User: Which surface of the target, the ribonuclease P protein component from Gammaproteobacteria, does this minibinder cover?

Target: MTEHPPRAPQQTESTRARHPRKNCLRSSSDFQNVFAKPVVSADRCFKVLARRNDCGWPRLGMAVSRQVDRKAVGRNRIKRVIRESFRQHFRDRRPALDFVVLPRRDCDTICNRRLAQSLVVHWKRLAGRMAAAARDA

Starting binder: SRFDKFADGAEKDIEKAEKAAKKSGNKDFTKAVASLRKAFEKKKEKKVEKALKRLLKLFGLGLGPDGADLEDMDIEDKLAIVMIMLDIKANQ

This is the structural model for those sequences.
Amino acid sequence: MTEHPPRAPQQTESTRARHPRKNCLRSSSDFQNVFAKPVVSADRCFKVLARRNDCGWPRLGMAVSRQVDRKAVGRNRIKRVIRESFRQHFRDRRPALDFVVLPRRDCDTICNRRLAQSLVVHWKRLAGRMAAAARDA
Amino acid sequence: SRFDKFADGAEKDIEKAEKAAKKSGNKDFTKAVASLRKAFEKKKEKKVEKALKRLLKLFGLGLGPDGADLEDMDIEDKLAIVMIMLDIKANQ
């Protein structure tokens, strides 16, 4: 006899209200863990911080201040580029890293394609550095 | 100067920080944000950075020699991190 779990758990509020974003940093401790001792990759568009996590998949946090773009629509553009780049790059749900993206001032004058190219460089660089550090530990 | 442009644009961030500190109910945050506002009003870059470092320390960040990566971040990045942490603390 194989034992099956019960029918799908009751997901009344989270399922009906909206899809929860398990790929986002949520709590104070999530951000504190990254900020305590991050590995950092930076260029003129972004500074990206990374740290290993215990949840097993990549997660994303960000802050896009008025210093980057004074207009809300501009800040929302930058947030969307970051989220889409992250989603595409980490579709395989590896590695187990938390990322925090801090856009720089130049982002408001740079097109979406170049912003996305910058982010891919950072994702690859940080994943590579963290993989190398794990092997040498 | 780069700092002068940063300081000129900081008023709404400071207002949000003040609201978040008050909402958190933590008097240490409120005092530290008040110091940050005074430093911005005087446009004294070293005082602004010192106030931001105080807030980072209150969040348990950038402490000790091994936390040097946060201490080496520029002042704009420090403010961004402070804004993240205040928002989280205000909504706990």

Expert: It covers the target helix bearing Ser28, Phe31 and Phe35, the neighboring strands, and loops rich in arginine. All structures and binding effects here are judgments from computer prediction, not measurements. The starting binder is our reference until a design outranks it.

User: The first step changes binder leucine 36 to methionine, glutamate 41 to aspartate and isoleucine 84 to tyrosine. What happens?

Expert: Of these, only Ile84 steadily touches the target, at Phe31 and Ala63. The variant ranks worse. It has no reliable docked position, so contacts cannot single out a cause.

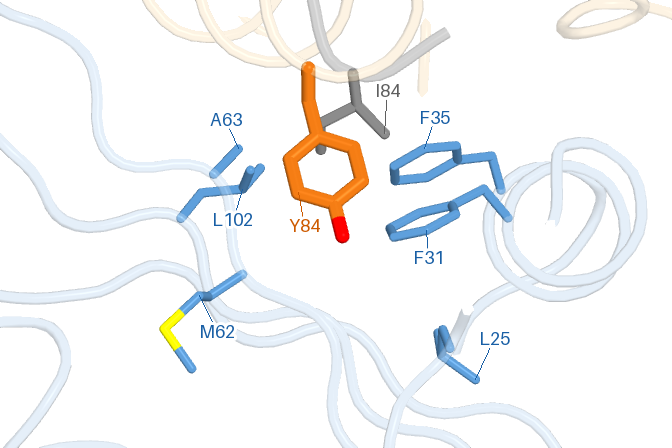
Isoleucine 84 to tyrosine near target Phe31 and Ala63, with the old side chain gray, the new orange and target residues blue. Each close-up shows one of several predicted models, with close polar atoms joined by dashes; some don't hold up in repeat predictions, and the text doesn't count them.

User: And arginine 2 to glutamine?

Expert: Arg2, in the binder's first helix, grazes target Arg105. Predicted affinity is lower. Gln2 makes no lasting contact, and the contacts leave the drop unexplained.

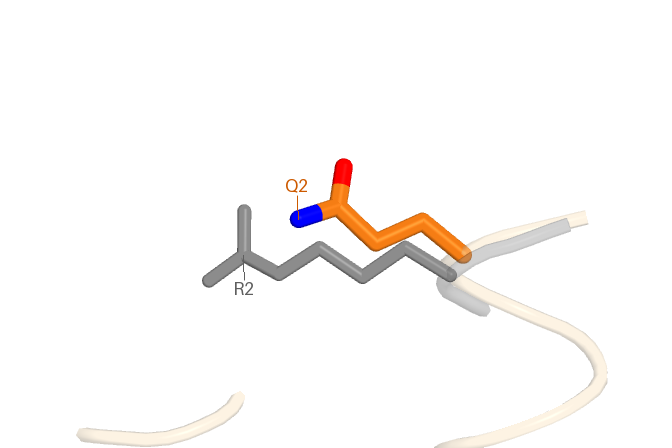
Arginine 2 to glutamine, with no target residue close enough to draw.

User: What about isoleucine 84 to tyrosine alone?

Expert: From the binder's fifth helix, Ile84 rests against target Phe31 and Ala63. The edit is predicted to destabilize the complex greatly. No dependable binding arrangement emerges, perhaps because this nonpolar patch cannot accommodate a ring tipped with a hydroxyl.

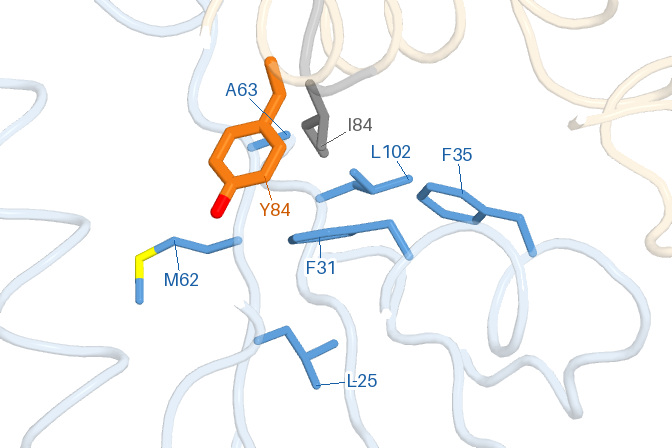
Isoleucine 84 to tyrosine among target Phe31, Phe35 and Ala63.

User: Lysine 12 to histidine, leucine 61 to glutamate and glutamine 92 to methionine?

Expert: Lys12 meets target Arg66, loop residue Leu61 covers target Gln32 and Phe35, and Gln92 brushes target Ser28. This ranks far worse. Its placement is uncertain; putting a charge against Phe35 is one plausible cost.

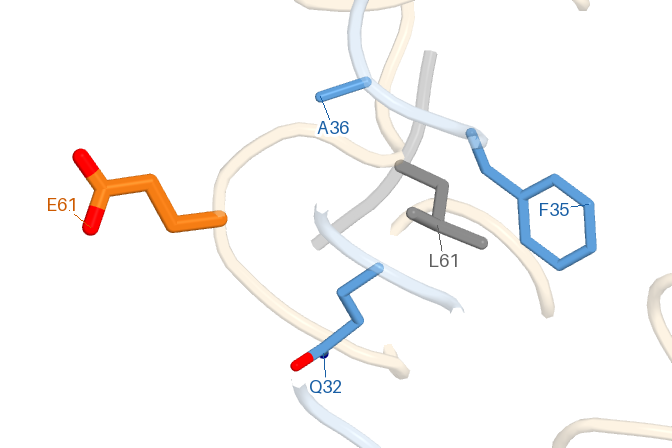
Leucine 61 to glutamate, overlaid on the earlier pose, beside target Gln32, Phe35 and Ala36.

User: How does isoleucine 84 to phenylalanine fare?

Expert: Ile84 again starts against target Phe31 and Ala63. Predicted affinity is about unchanged. Phe84 keeps both and adds target Met62, while binder Met85 loses target Gln32 and Phe35. A ring apparently fits, implicating tyrosine's hydroxyl. Isoleucine stays.

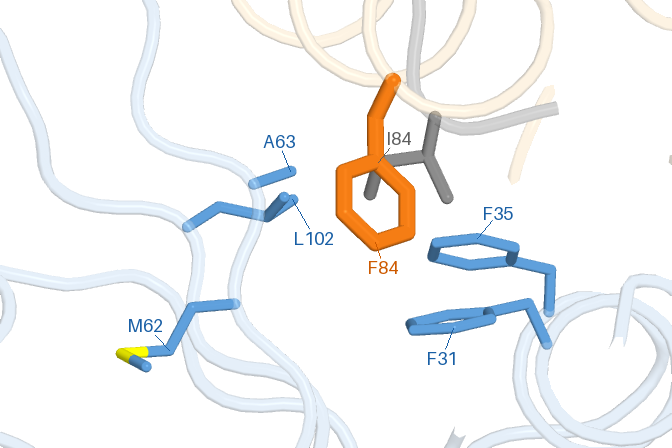
Isoleucine 84 to phenylalanine near target Phe31, Met62 and Ala63.

User: And isoleucine 88 to alanine?

Expert: Ile88, one helical turn along, lies against target Ser27, Ser28 and Phe31. The edit ranks far better, giving a new reference. Ala88 touches only Ser28, and binder Lys89 loses its hydrogen bond there, but binder Leu61 gains target Ala36 and binder Ile84 gains target Phe35. Less bulk probably lets the helix settle more snugly.

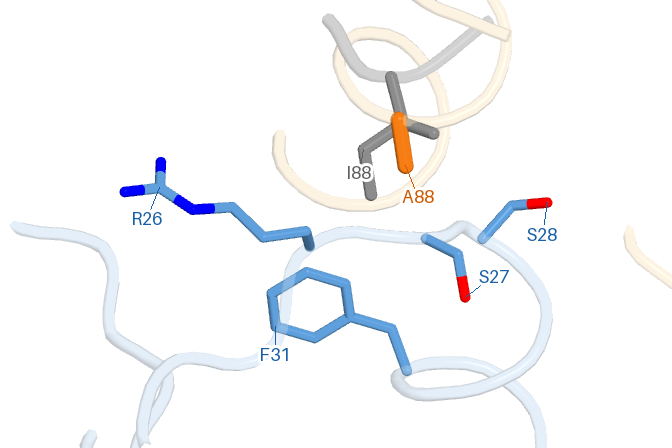
Isoleucine 88 to alanine beside target Ser27, Ser28 and Phe31.

User: Methionine 73 to tryptophan, alanine 88 to glutamate and glutamine 92 to asparagine?

Expert: Loop residue Met73 touches target Leu49; Ala88 touches target Ser28, to which Gln92 now hydrogen-bonds. The set is computed to be strongly unfavorable. Trp73 adds target Pro38 and Lys47, Glu88 adds target Ser27 and Phe31, and Asn92 lets go. Renewed crowding at 88 may contribute.

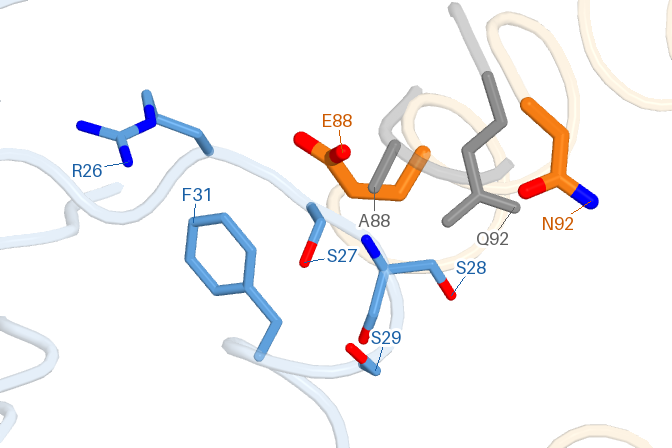
Alanine 88 to glutamate and glutamine 92 to asparagine near target Ser28 and Phe31.

User: What about alanine 10 to valine, phenylalanine 59 to glycine and isoleucine 84 to leucine?

Expert: Ala10 grazes target Gln67, Phe59's backbone hydrogen-bonds to target Gln32, and Ile84 fills the nonpolar patch. This step is expected to reduce affinity sharply. Those contacts persist, but others go, including binder Leu61's with target Ala36. Glycine may loosen the third helix, though no edit is isolated.

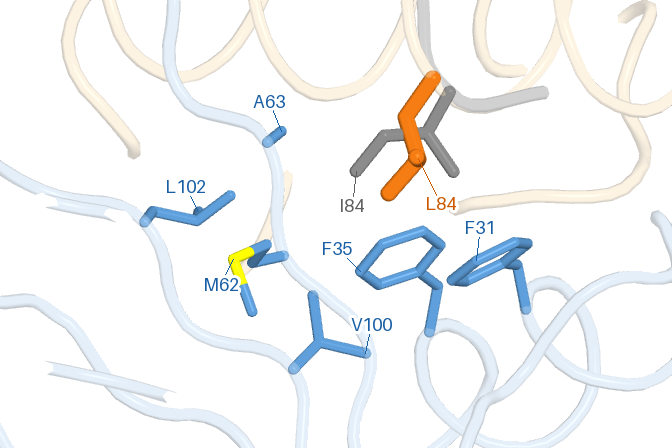
Isoleucine 84 to leucine among target Phe31, Phe35 and Ala63.

User: Aspartate 13 to glutamate, isoleucine 75 to leucine and glutamine 92 to aspartate?

Expert: Asp13 skims target Ser65 and Gln67, Ile75 has no steady partner, and Gln92 hydrogen-bonds to target Ser28. Predicted affinity is higher, and all three join the reference. The longer Glu13 hydrogen-bonds to Ser65 and Gln67, Asp92 bonds to Ser28's backbone and side chain, and Leu75 stays clear. Either polar gain could be responsible.

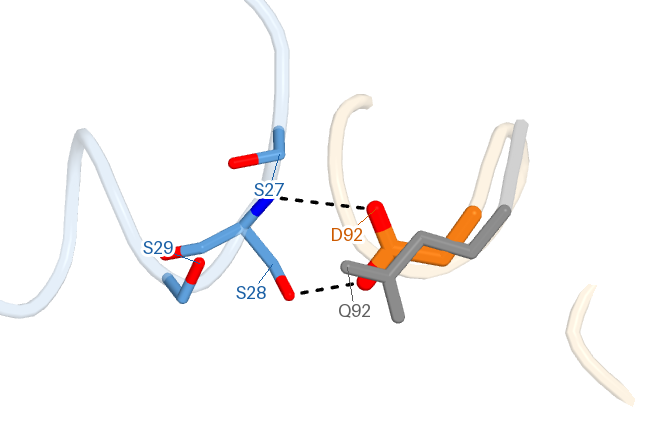
Glutamine 92 to aspartate beside target Ser27, Ser28 and Ser29.

User: And phenylalanine 6 to methionine?

Expert: Phe6 leans on target Gln67 and hydrogen-bonds to it through the backbone. The ranking holds level, so Phe6 stays. Met6 keeps just the bond, suggesting the ring adds little.

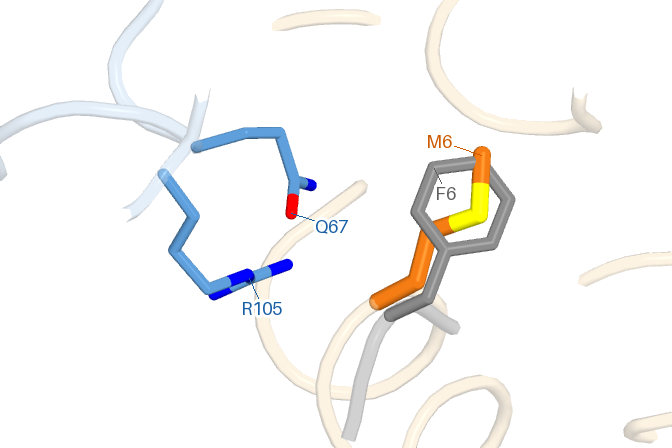
Phenylalanine 6 to methionine near target Gln67 and Arg105.

User: Glycine 9 to asparagine?

Expert: Gly9's backbone also bonds to target Gln67. The edit is computed to be roughly neutral and is not kept. Asn9 adds a hydrogen bond to target Arg70, perhaps merely replacing bonds to water.

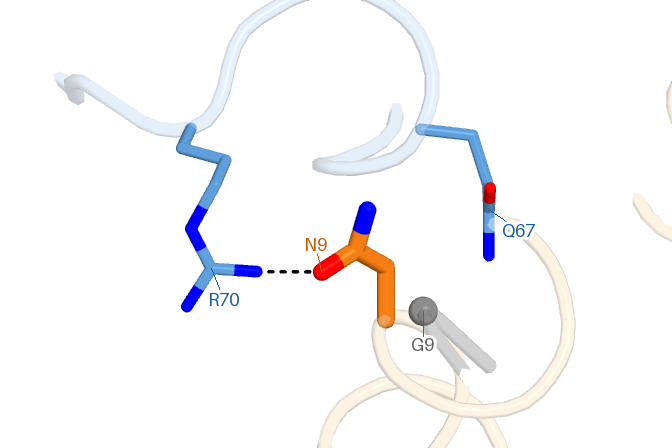
Glycine 9 to asparagine near target Gln67 and Arg70.

User: How about alanine 68 to glycine?

Expert: Ala68, in the fourth helix, has no steady target contact. The variant ranks about the same, and the reference stands. Gly68 also lacks a partner, which probably explains it.

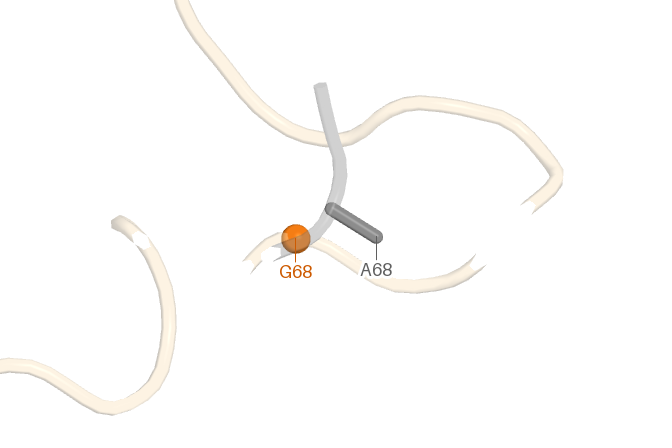
Alanine 68 to glycine, with no target residue near enough to show.

User: Glycine 9 to asparagine, glutamate 13 to aspartate and aspartate 66 to glycine?

Expert: Gly9 bonds to target Gln67, Glu13 to target Ser65 and Gln67, and Asp66 brushes target Ala36 and Lys37. Predicted affinity hardly moves, and nothing carries forward. Asn9 switches to target Arg70, Asp13 loses the bonds, and Gly66 disengages. Glu13's bonds seem dispensable or compensated here.

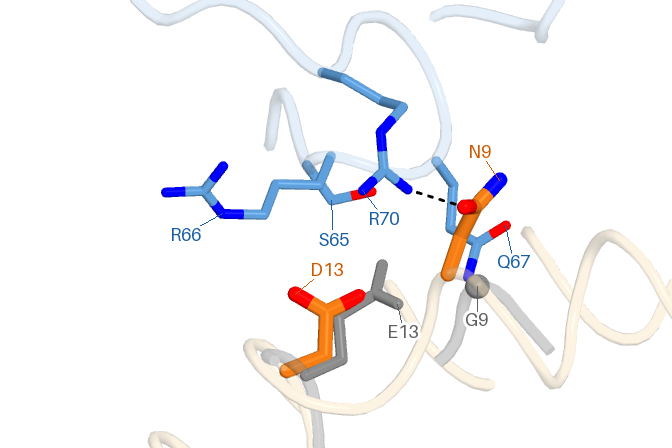
Glutamate 13 to aspartate and glycine 9 to asparagine near target Ser65, Gln67 and Arg70.

User: What of glutamate 13 to asparagine, methionine 85 to glutamine and aspartate 92 to leucine?

Expert: Glu13 and Asp92 hold their hydrogen bonds, while Met85 spans target Ser28, Phe31, Gln32 and Phe35. This ranks far worse, with no trustworthy docking. An amide against aromatic rings, or leucine at a polar site, could be costly.

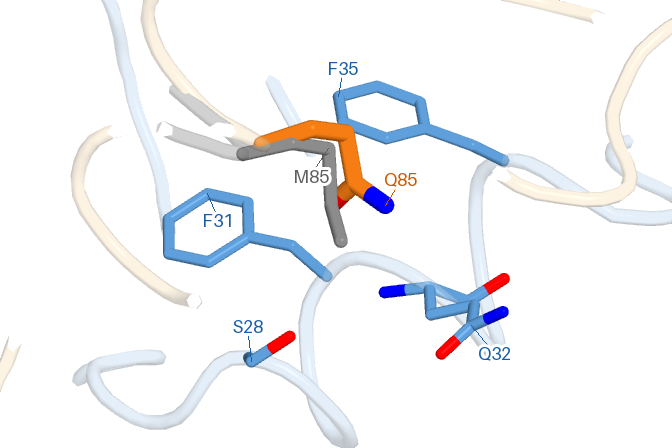
Methionine 85 to glutamine beside target Phe31, Gln32 and Phe35.

User: Phenylalanine 59 to aspartate, leucine 61 to phenylalanine and methionine 73 to aspartate?

Expert: Phe59 bonds to target Gln32, Leu61 covers target Gln32, Phe35 and Ala36, and Met73 meets target Leu49. The edits are predicted to destabilize the complex. The replacements at most graze the target, so lost nonpolar packing is a likely cause.

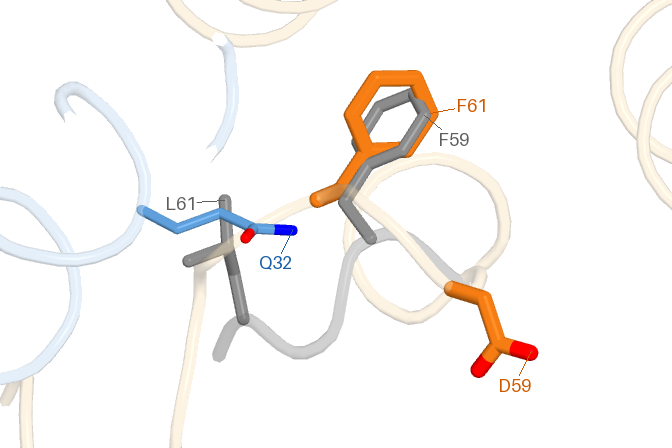
Leucine 61 to phenylalanine and phenylalanine 59 to aspartate near target Gln32, with the old binder overlaid on the new pose.

User: And arginine 2 to valine, glutamate 13 to tryptophan and aspartate 92 to alanine?

Expert: Arg2 sits near the similarly charged target Arg105; Glu13 and Asp92 bond as before. Predicted affinity is much lower. Val2 and Ala92 disengage, and Trp13 only skims target Gln67. The lost hydrogen bonds may outweigh a new salt bridge from binder Asp8 to target Arg70.

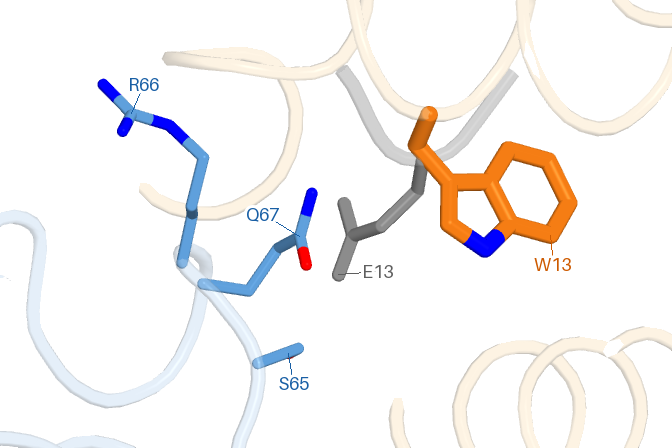
Glutamate 13 to tryptophan beside target Ser65, Arg66 and Gln67.

User: Phenylalanine 6 to methionine, phenylalanine 59 to asparagine and alanine 88 to glycine?

Expert: These contact target Gln67, Gln32 and Ser28, respectively. The step is computed to be highly unfavorable. The backbone bonds survive, but Gly88 scarcely reaches Ser28, and binder Lys89 and Asp92 stop packing there. Since Met6 alone is neutral, suspicion falls on Asn59 or Gly88, both poor helix formers.

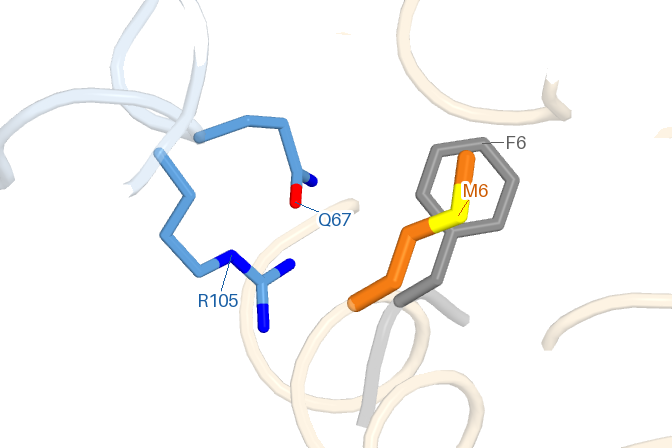
Phenylalanine 6 to methionine beside target Gln67 and Arg105.

User: How about phenylalanine 6 to tryptophan, aspartate 77 to glutamate and isoleucine 81 to glutamine?

Expert: Phe6 meets target Gln67, Asp77 forms a salt bridge with target Lys47, and Ile81 touches target Phe35. The variant ranks far worse. All keep their partners, but binder Glu13 loses its hydrogen bonds. Burying polar Gln81 may also hurt.

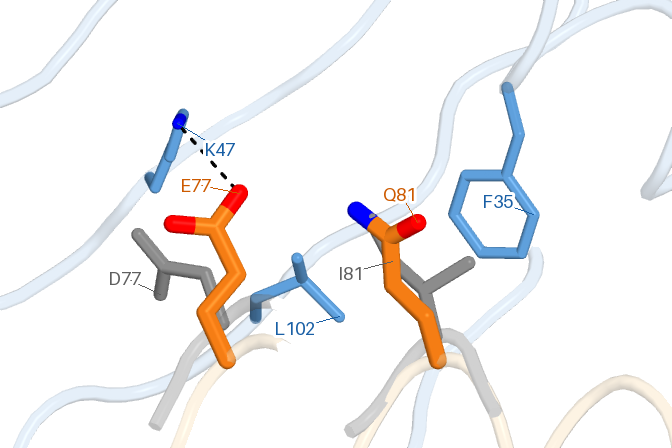
Aspartate 77 to glutamate and isoleucine 81 to glutamine near target Phe35 and Lys47.

User: Lysine 12 to arginine, glutamate 76 to arginine and methionine 85 to asparagine?

Expert: Lys12 touches target Arg66, Glu76 pairs with target Arg105, and Met85 spans the target helix. These edits are expected to reduce affinity greatly. Both new arginines face positive charges, although Arg76 bonds to target Gln67's backbone, and Asn85 retains only target Phe35. Repulsion and lost packing plausibly combine.

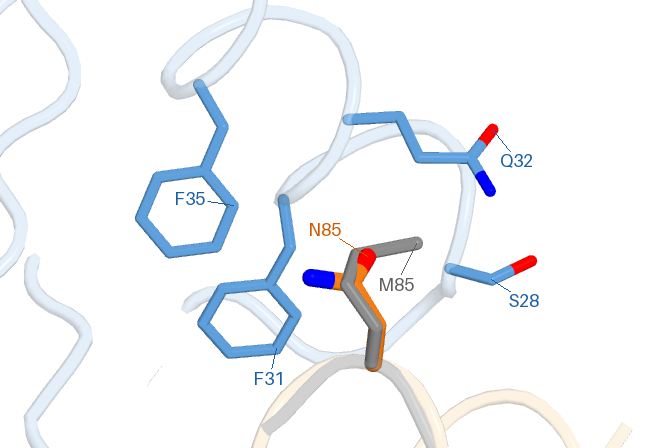
Methionine 85 to asparagine near target Ser28, Phe31 and Phe35.

User: Which design ranks best overall?

Expert: The one carrying isoleucine 88 to alanine, aspartate 13 to glutamate, isoleucine 75 to leucine and glutamine 92 to aspartate. It ranks far better than the start, with a confidently predicted interface.

Final binder: SRFDKFADGAEKEIEKAEKAAKKSGNKDFTKAVASLRKAFEKKKEKKVEKALKRLLKLFGLGLGPDGADLEDMDLEDKLAIVMIMLDAKAND

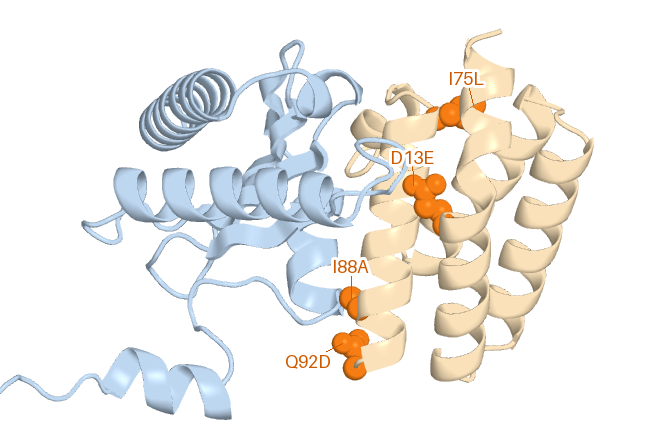
The final complex, with the target pale blue, the binder pale orange and changed side chains as orange spheres.

User: What does this target want from a binder?

Expert: The predictions favor nonpolar binder residues at 61, 81, 84 and 85 over the target's Phe31 and Phe35 patch, with Met73 on target Leu49. Position 84 accepts isoleucine or phenylalanine, and alanine at 88 is the clearest single gain.

Around that core, they favor acidic side chains. Binder Asp74, Glu76 and Asp77 pair with target Arg104, Arg105 and Lys47. Binder Glu13 hydrogen-bonds to target Ser65 and Gln67, and binder Asp92 to target Ser28, though their separate contributions are unresolved.

They disfavor tyrosine at 84 and glutamine at 2. Less certainly, because the evidence comes from combined edits, they argue against polar residues in the core, glutamate or glycine at 88, and added positive charge facing the target's arginines.